# Substitutions in a nanobody designed against a DUF3791 domain-containing protein

The target is a DUF3791 domain-containing protein from the FCB group.

Target sequence: MLDFLLWNKIARIIAQLADTLHISTDRALQIFYDSDVCRMLHDKDLGLHLMSDTYIVNDLIAELRNKQ

Starting nanobody, numbered sequentially along the chain: QVKLEESGGGLVQAGGSLRLSCAASGSTSSIHILGWFRQAPGKEREFVADILARGSSTYYADSVKGRFTIYRDNYKNTVYLQMNSLKPEDTAVYYCNASDIETRTAYWGQGTQVTVSS

Predicted structure:
């Protein structure tokens, strides 16, 4: 159940990230899977998976802005 | 307040090469992703390639992998698209694109025509 819900959430996050930044879905997918946010999203003890899709998209953008 | 100016389009025979250039000017400090899209007559605009403005991470559409190379010159604020082994199917208007992650805004160039004859 959690894996199914998380999988659907990840799909929505990638789509929303692509739309928000006006980039390709493929680039958004790479940004997500290369991120610390992706790693933390899979750690049930951190509770990030309980946050809204927009919250997580904003975390991804903040991470992208601050890397390098 | 970002202006993108493309150049390098033209007419070329199948199997030939072209290099497109896109010069970015203005308030570019928060531009994070630069790239190219193209639009053929009667089709929707499609992704071609992009590059992160910080670092060297690149990504390509499957239809152009191995034939096209995107790269940038950080000194000149310019991104390039080297297009090799061109096919008639590559005929399109090519648009430079920049994503500003602070304002969540895209900037687009006016486009440059690439025509590949058989």
């Amino acid at each position: 159940m959690l894996d199914f819900l998380l999988w659907n959430k990840i799909a929505r996050i990638i789509a929303q990230l692509a739309d928000t930044l006006h980039i390709s879905t493929d680039r958004a997918l790479q940004i997500f899977y290369d991120s610390d946010v992706c790693r933390m999203l899979h750690d049930k003890d951190l509770g990030l998976h309980l946050m809204s899709d927009t919250y997580i998209v904003n975390d991804l953008i903040a991470e992208l802005r601050n890397k390098q | 307040q970002v202006k993108l100016e493309e150049s390098g389009g033209g007419l070329v025979q199948a199997g030939g090469s072209l290099r497109l250039s896109c010069a970015a000017s203005g308030s570019t400090s928060s531009i994070h992703i630069l790239g190219w899209f193209r639009q053929a007559p009667g089709k929707e605009r499609e992704f071609v390639a992009d590059i992160l403005a910080r670092g060297s991470s690149t990504y390509y559409a499957d239809s152009v992998k191995g034939r096209f190379t995107i790269y940038r010159d950080n000194y000149k604020n310019t991104v390039y698209l080297q297009m090799n082994s061109l096919k008639p199917e590559d005929t399109a208007v090519y648009y430079c694109n920049a994503s500003d992650i602070e304002t969540r805004t895209a900037y687009w160039g006016q486009g440059t025509q690439v025509t590949v004859s058989s």

All structures and binding outcomes described here are computed, not measured.

Step 1. Tyr59Gln with Ile101Leu lowers predicted affinity relative to the starting design, the first parent. In the parent, CDR2 Tyr59 lies against target Asp26, and CDR3 Ile101 rests on target Leu21, Leu64 and Arg65. The variant has no reliable pose, and the two effects cannot be separated.

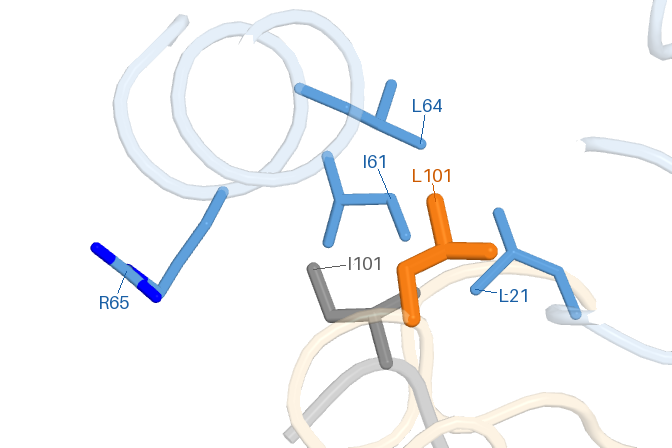
Ile101Leu laid onto the parent's pose near target Leu21, Ile61, Leu64 and Arg65, with the old side chain gray, the new one orange and target residues blue. Only one of the repeated predictions is pictured each time, with dashes for its possible hydrogen bonds; a bond that most other predictions lack is treated as absent in the text.

Step 2. Predicted binding with Asp100Asn worsens. CDR3 Asp100 has no persistent target contact, yet removing its charge leaves the pose uncertain. The contacts do not explain this, although an effect on loop shape is possible.

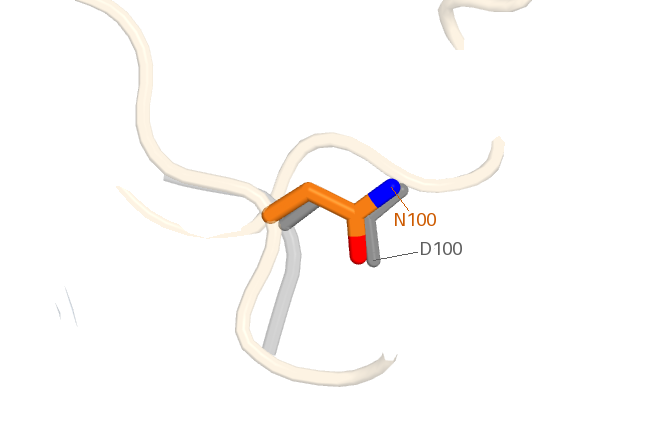
Asp100Asn, with no target residue close enough to draw.

Step 3. The model estimates that Arg54Tyr with Ser57Gln diminishes binding. In the parent's CDR2, Arg54 hydrogen-bonds to the backbone of target Arg65 and touches Gln68, while Ser57 hydrogen-bonds to target Arg27. The variant cannot be placed with confidence, and either substitution could have disturbed these polar contacts.

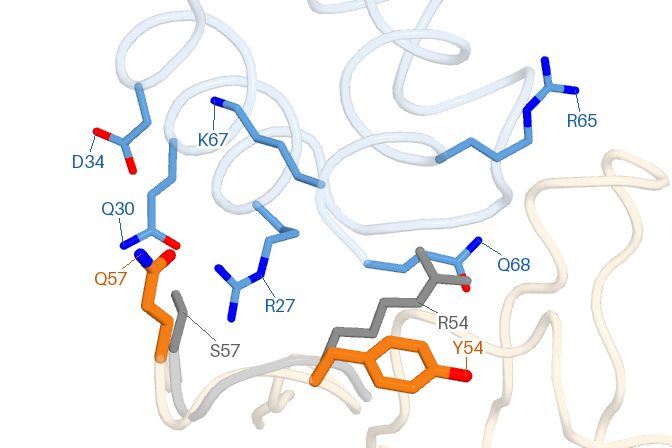
Arg54Tyr and Ser57Gln with target Arg27, Gln30, Arg65 and Gln68.

Step 4. Thr105Asn roughly retains the parent's predicted affinity. Both side chains at this CDR3 position only graze target His22, so the exchange probably matters little. The starting design remains the parent.

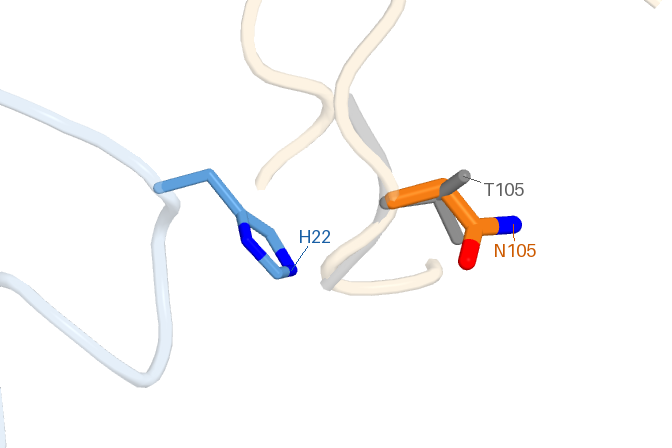
Thr105Asn beside target His22.

Step 5. With Ile33Arg, predicted binding worsens. CDR1 Ile33 makes a hydrophobic contact with target Ile23, whereas the arginine variant has no dependable pose. A long, charged side chain probably suits this nonpolar spot poorly, especially with target Arg27 nearby.

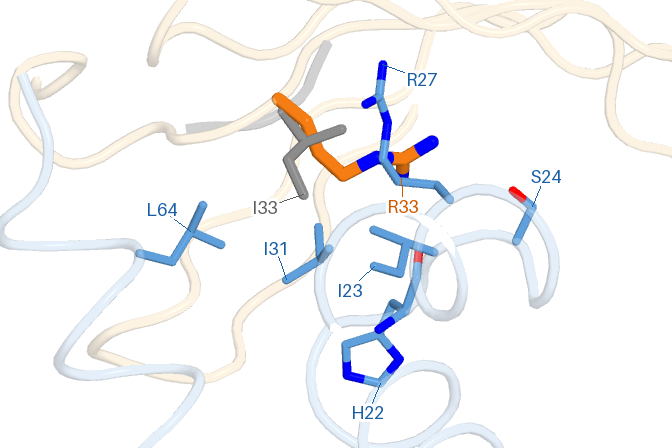
Ile33Arg laid onto the parent's pose near target Ile23, Arg27 and Ile31.

Step 6. The model estimates weaker binding for Ile51Glu with Ser99Leu. CDR2 Ile51 only brushes target Arg27, while CDR3 Ser99 hydrogen-bonds to the backbone of target Leu21. No clear pose emerges. Leucine lacks the hydroxyl for that bond, but the new charge at position 51 could equally be responsible.

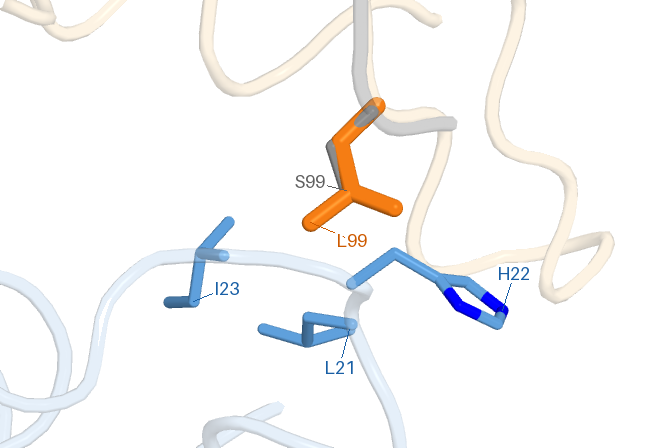
Ser99Leu laid onto the parent's pose near target Leu21, His22 and Ile23.

Step 7. Ile33Val with Arg104Leu greatly improves predicted affinity, and this variant becomes the parent. Val33 keeps the contact with target Ile23. In CDR3, Arg104 touches target Thr20 and hydrogen-bonds to Asn58; Leu104 gives up these contacts for packing on Ile61 and keeps the backbone hydrogen bond to His22.

New backbone hydrogen bonds also join binder Ile31 to target Gln68, and binder Ile101 and Glu102 to target Arg65. The loops may be settling more snugly, but neither substitution can be credited alone.

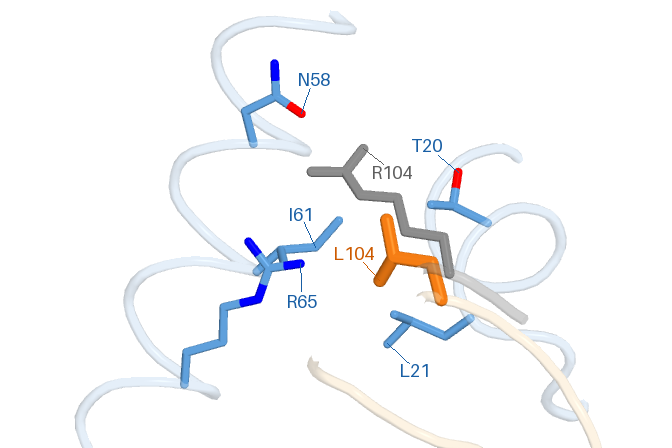
Arg104Leu with target Thr20, Leu21, Asn58, Ile61 and Arg65.

Step 8. Predicted binding with Tyr59Gln alone holds, and the parent stays. Tyr59 here hydrogen-bonds to target Asp26 and lies against Asp26 and Gln30. Gln59 instead rests on Arg27 and hydrogen-bonds to Gln30, to which binder Ser57 also gains a bond. This apparently even trade casts suspicion on Ile101Leu in step 1, although the parent has since changed.

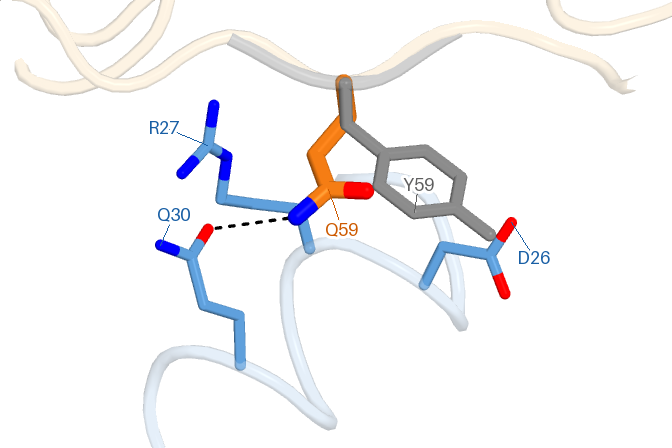
Tyr59Gln with target Asp26, Arg27 and Gln30.

Step 9. The model estimates that Leu104Arg with Thr105Tyr sharply diminishes binding. Arg104 recovers its contacts with target Thr20 and Asn58 and still reaches Ile61, while Tyr105 remains at the fringe of target His22. However, binder Ile101 and Glu102 lose their backbone hydrogen bonds to target Arg65. This partly reverses step 7 and suggests that arginine seats CDR3 less well, though the tyrosine may contribute.

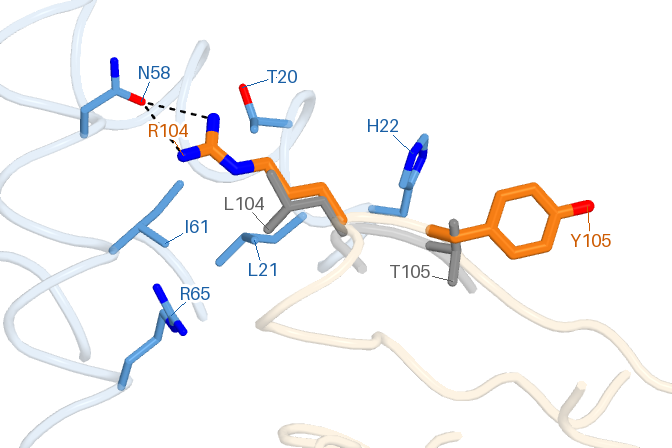
Leu104Arg and Thr105Tyr with target Thr20, His22, Asn58, Ile61 and Arg65.

Step 10. His32Asn with Ser99Gly leaves predicted affinity far below the parent's. CDR1 His32 no longer covers target Leu64 once changed to asparagine, and glycine cannot make the Ser99 hydrogen bond to target Leu21. Neither new residue holds a steady contact, and the bond from binder Ile31 to target Gln68 also disappears. The smaller residues may leave the interface underfilled or the loops more mobile.

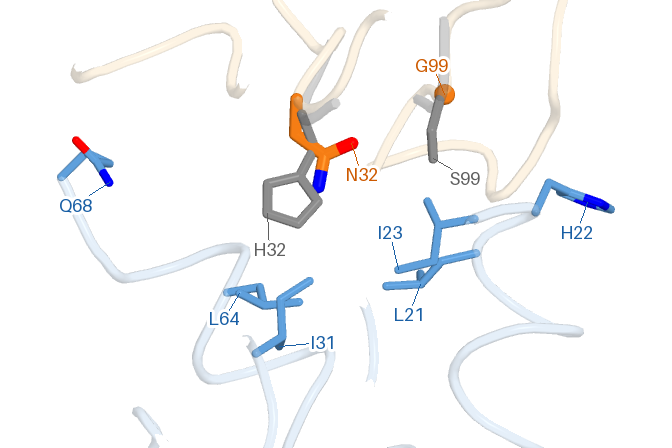
His32Asn and Ser99Gly with target Leu21, Ile23, Leu64 and Gln68.

Step 11. Predicted binding with Tyr59Leu improves, and the substitution is carried forward. Leucine gives up the hydrogen bond to target Asp26 and the contact with Gln30, and fits against Asp26 and Arg27. Binder Ser57 gains a hydrogen bond to target Gln30, but it also does so in step 8 without net benefit. The likelier explanation is that a compact aliphatic group suits the carbon portions of these charged side chains.

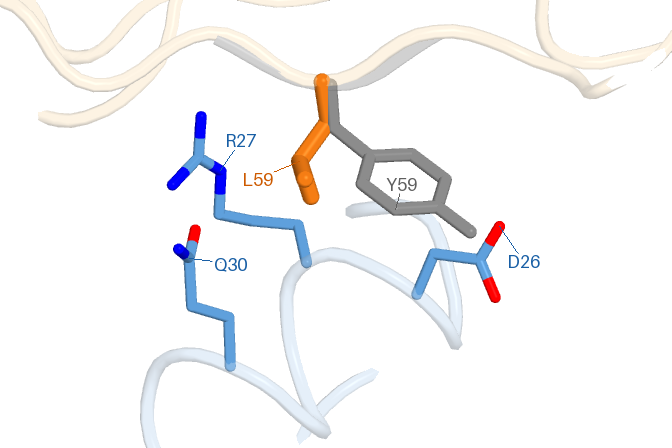
Tyr59Leu with target Asp26, Arg27 and Gln30.

Step 12. The model estimates little change in binding with Ile31Ser, which is not kept. This CDR1 position hydrogen-bonds to target Gln68 through its backbone, which serine preserves. Binder Val33 gains contact with target Arg27, while the His32 contact with target Leu64 and the Ser99 bond to target Leu21 lapse. Losing those contacts therefore may not fully explain step 10.

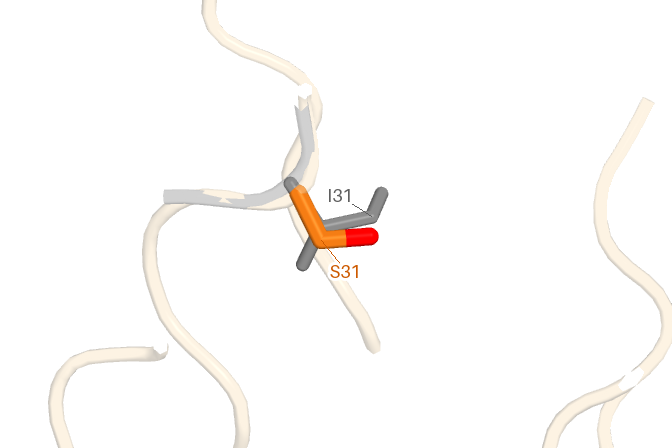
Ile31Ser, with no target residue close enough to draw.

Step 13. Leu59Lys with Ile101Asn greatly reduces predicted affinity, and no trustworthy pose remains. Lysine puts a positive charge where Leu59 meets target Arg27. Asparagine puts a polar group where Ile101 nestles among target Leu21, Leu64, Arg65 and Gln68. Either mismatch could account for the loss.

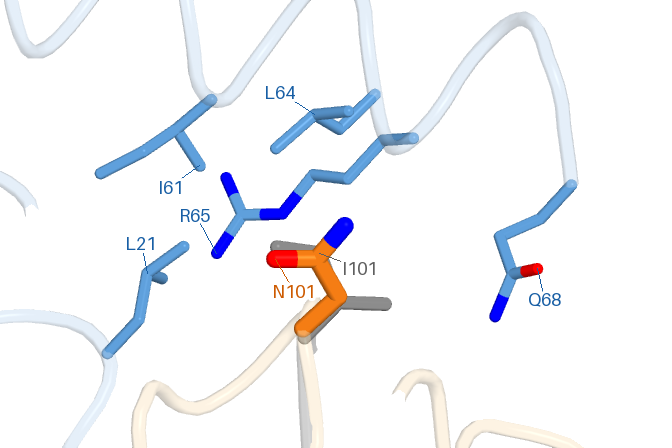
Ile101Asn laid onto the parent's pose near target Leu21, Leu64, Arg65 and Gln68.

Step 14. Predicted binding with Ser29Glu and Leu59Ile holds, leaving the parent unchanged. CDR1 position 29 scarcely reaches target Gln68 as either residue. Ile59 keeps the packing on target Asp26 and Arg27 and adds Gln30, consistent with this site accepting either branched aliphatic side chain.

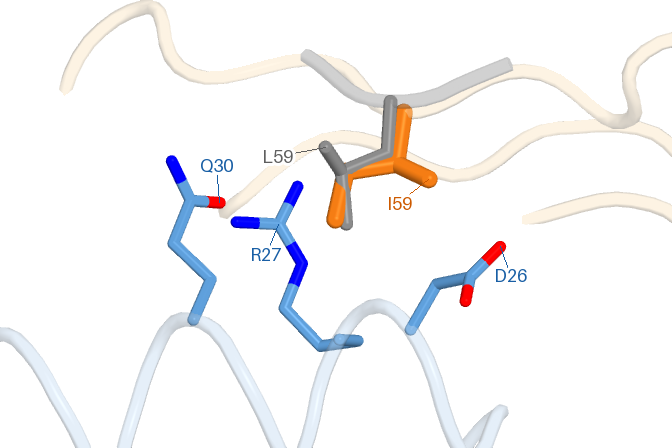
Leu59Ile with target Asp26, Arg27 and Gln30.

Step 15. The model estimates that Leu52Trp with Ile101Leu diminishes binding. In CDR2, Trp52 keeps the Leu52 contact with target Arg27 and extends to target Ile31, while Leu101 loses contact with target Leu21. Binder Ser99 gains a bond to the backbone of target His22, but binder Ile31, His32 and Leu104 lose their contacts with target Gln68, Leu64 and Ile61, respectively. Either the bulky ring or the altered branching may displace neighboring residues.

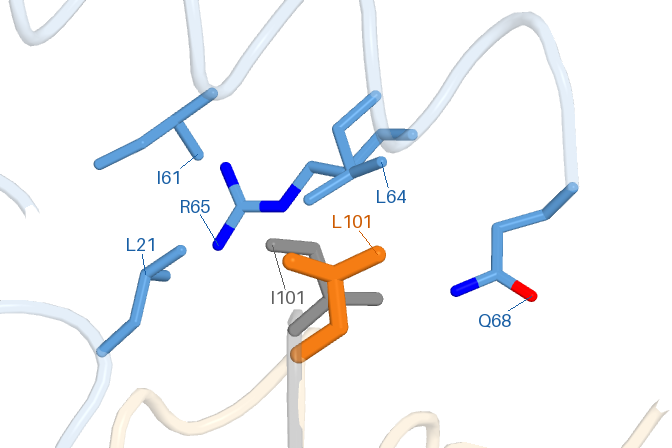
Ile101Leu with target Leu21, Ile61, Leu64, Arg65 and Gln68.

Step 16. Leu104Gln lowers predicted affinity. The backbone hydrogen bond to target His22 survives, but the packing on target Ile61 is lost. This isolated substitution suggests that the site prefers a compact hydrophobic side chain, in agreement with the arginine variants.

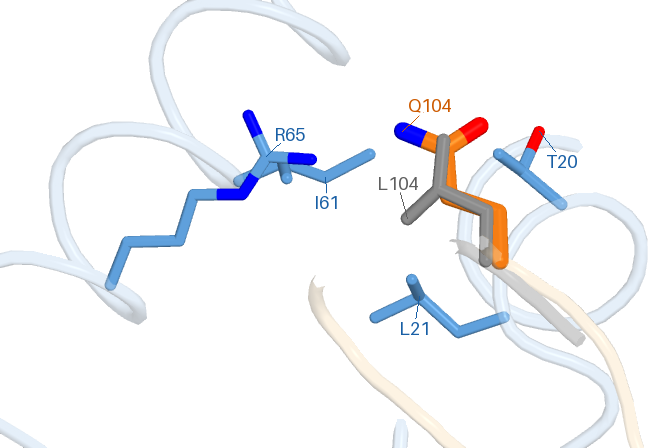
Leu104Gln with target Thr20, Leu21, Ile61 and Arg65.

Step 17. With Ile31Leu, predicted binding holds, and the parent stays. The backbone bond to target Gln68 again persists. Binder Val33 reaches target Arg27 and binder Arg54 bonds to the Gln68 backbone, while Ser99 loses its bond to target Leu21. As in step 12, the side chain at position 31 seems to matter little.

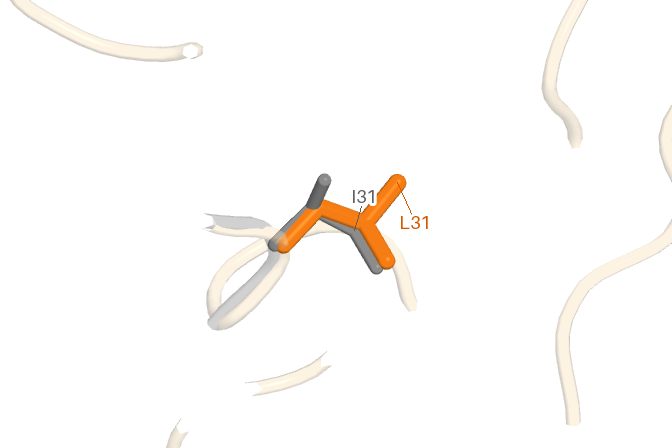
Ile31Leu, with no target residue close enough to draw.

Step 18. The model estimates that Asp50Ile sharply diminishes binding. CDR2 Asp50 forms a salt bridge with target Arg27, which isoleucine cannot make. The nanobody adopts a different pose, with Ile50 against target Trp7 and Tyr33, suggesting that the charge pair helps fix the original orientation.

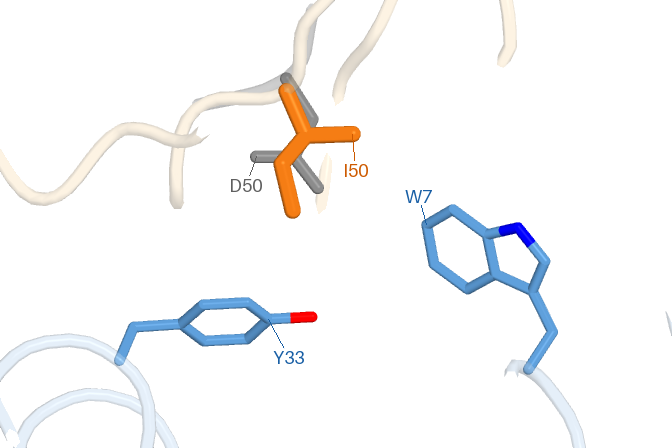
Asp50Ile with target Trp7 and Tyr33, the parent laid onto the variant's pose.

The best design is the step 11 variant, carrying Ile33Val, Tyr59Leu and Arg104Leu. Its predicted binding is far stronger than that of the starting design, and its interface is modelled with confidence.

Final sequence: QVKLEESGGGLVQAGGSLRLSCAASGSTSSIHVLGWFRQAPGKEREFVADILARGSSTLYADSVKGRFTIYRDNYKNTVYLQMNSLKPEDTAVYYCNASDIETLTAYWGQGTQVTVSS

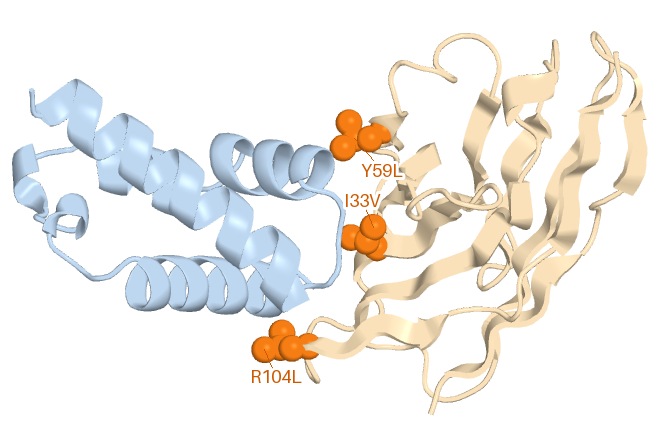
The final complex, with the target pale blue, the binder pale orange and side chains that differ from the start as orange spheres.

Around target Arg27, the predictions favor an acidic partner at binder position 50, supported by Leu52 packing and Ser57 hydrogen bonds, with leucine or isoleucine at position 59. On the target's nonpolar surface, they favor compact hydrophobic side chains: Val33 against Ile23, Leu104 against Ile61 and Ile101 against Leu21 and Leu64. Every variant replacing Ile101 fares worse, although each carries a second substitution. The favored design also keeps His32 on target Leu64, the small polar Ser99 near target Leu21 and the Glu102 salt bridge to target Arg65.

The predictions disfavor a hydrophobic replacement for Asp50, asparagine in place of Asp100, arginine at position 33, and glutamine or probably arginine at position 104. Binder position 31, which engages the target through its backbone, tolerates varied side chains, and peripheral positions 29 and 105 appear to allow at least some polar exchanges.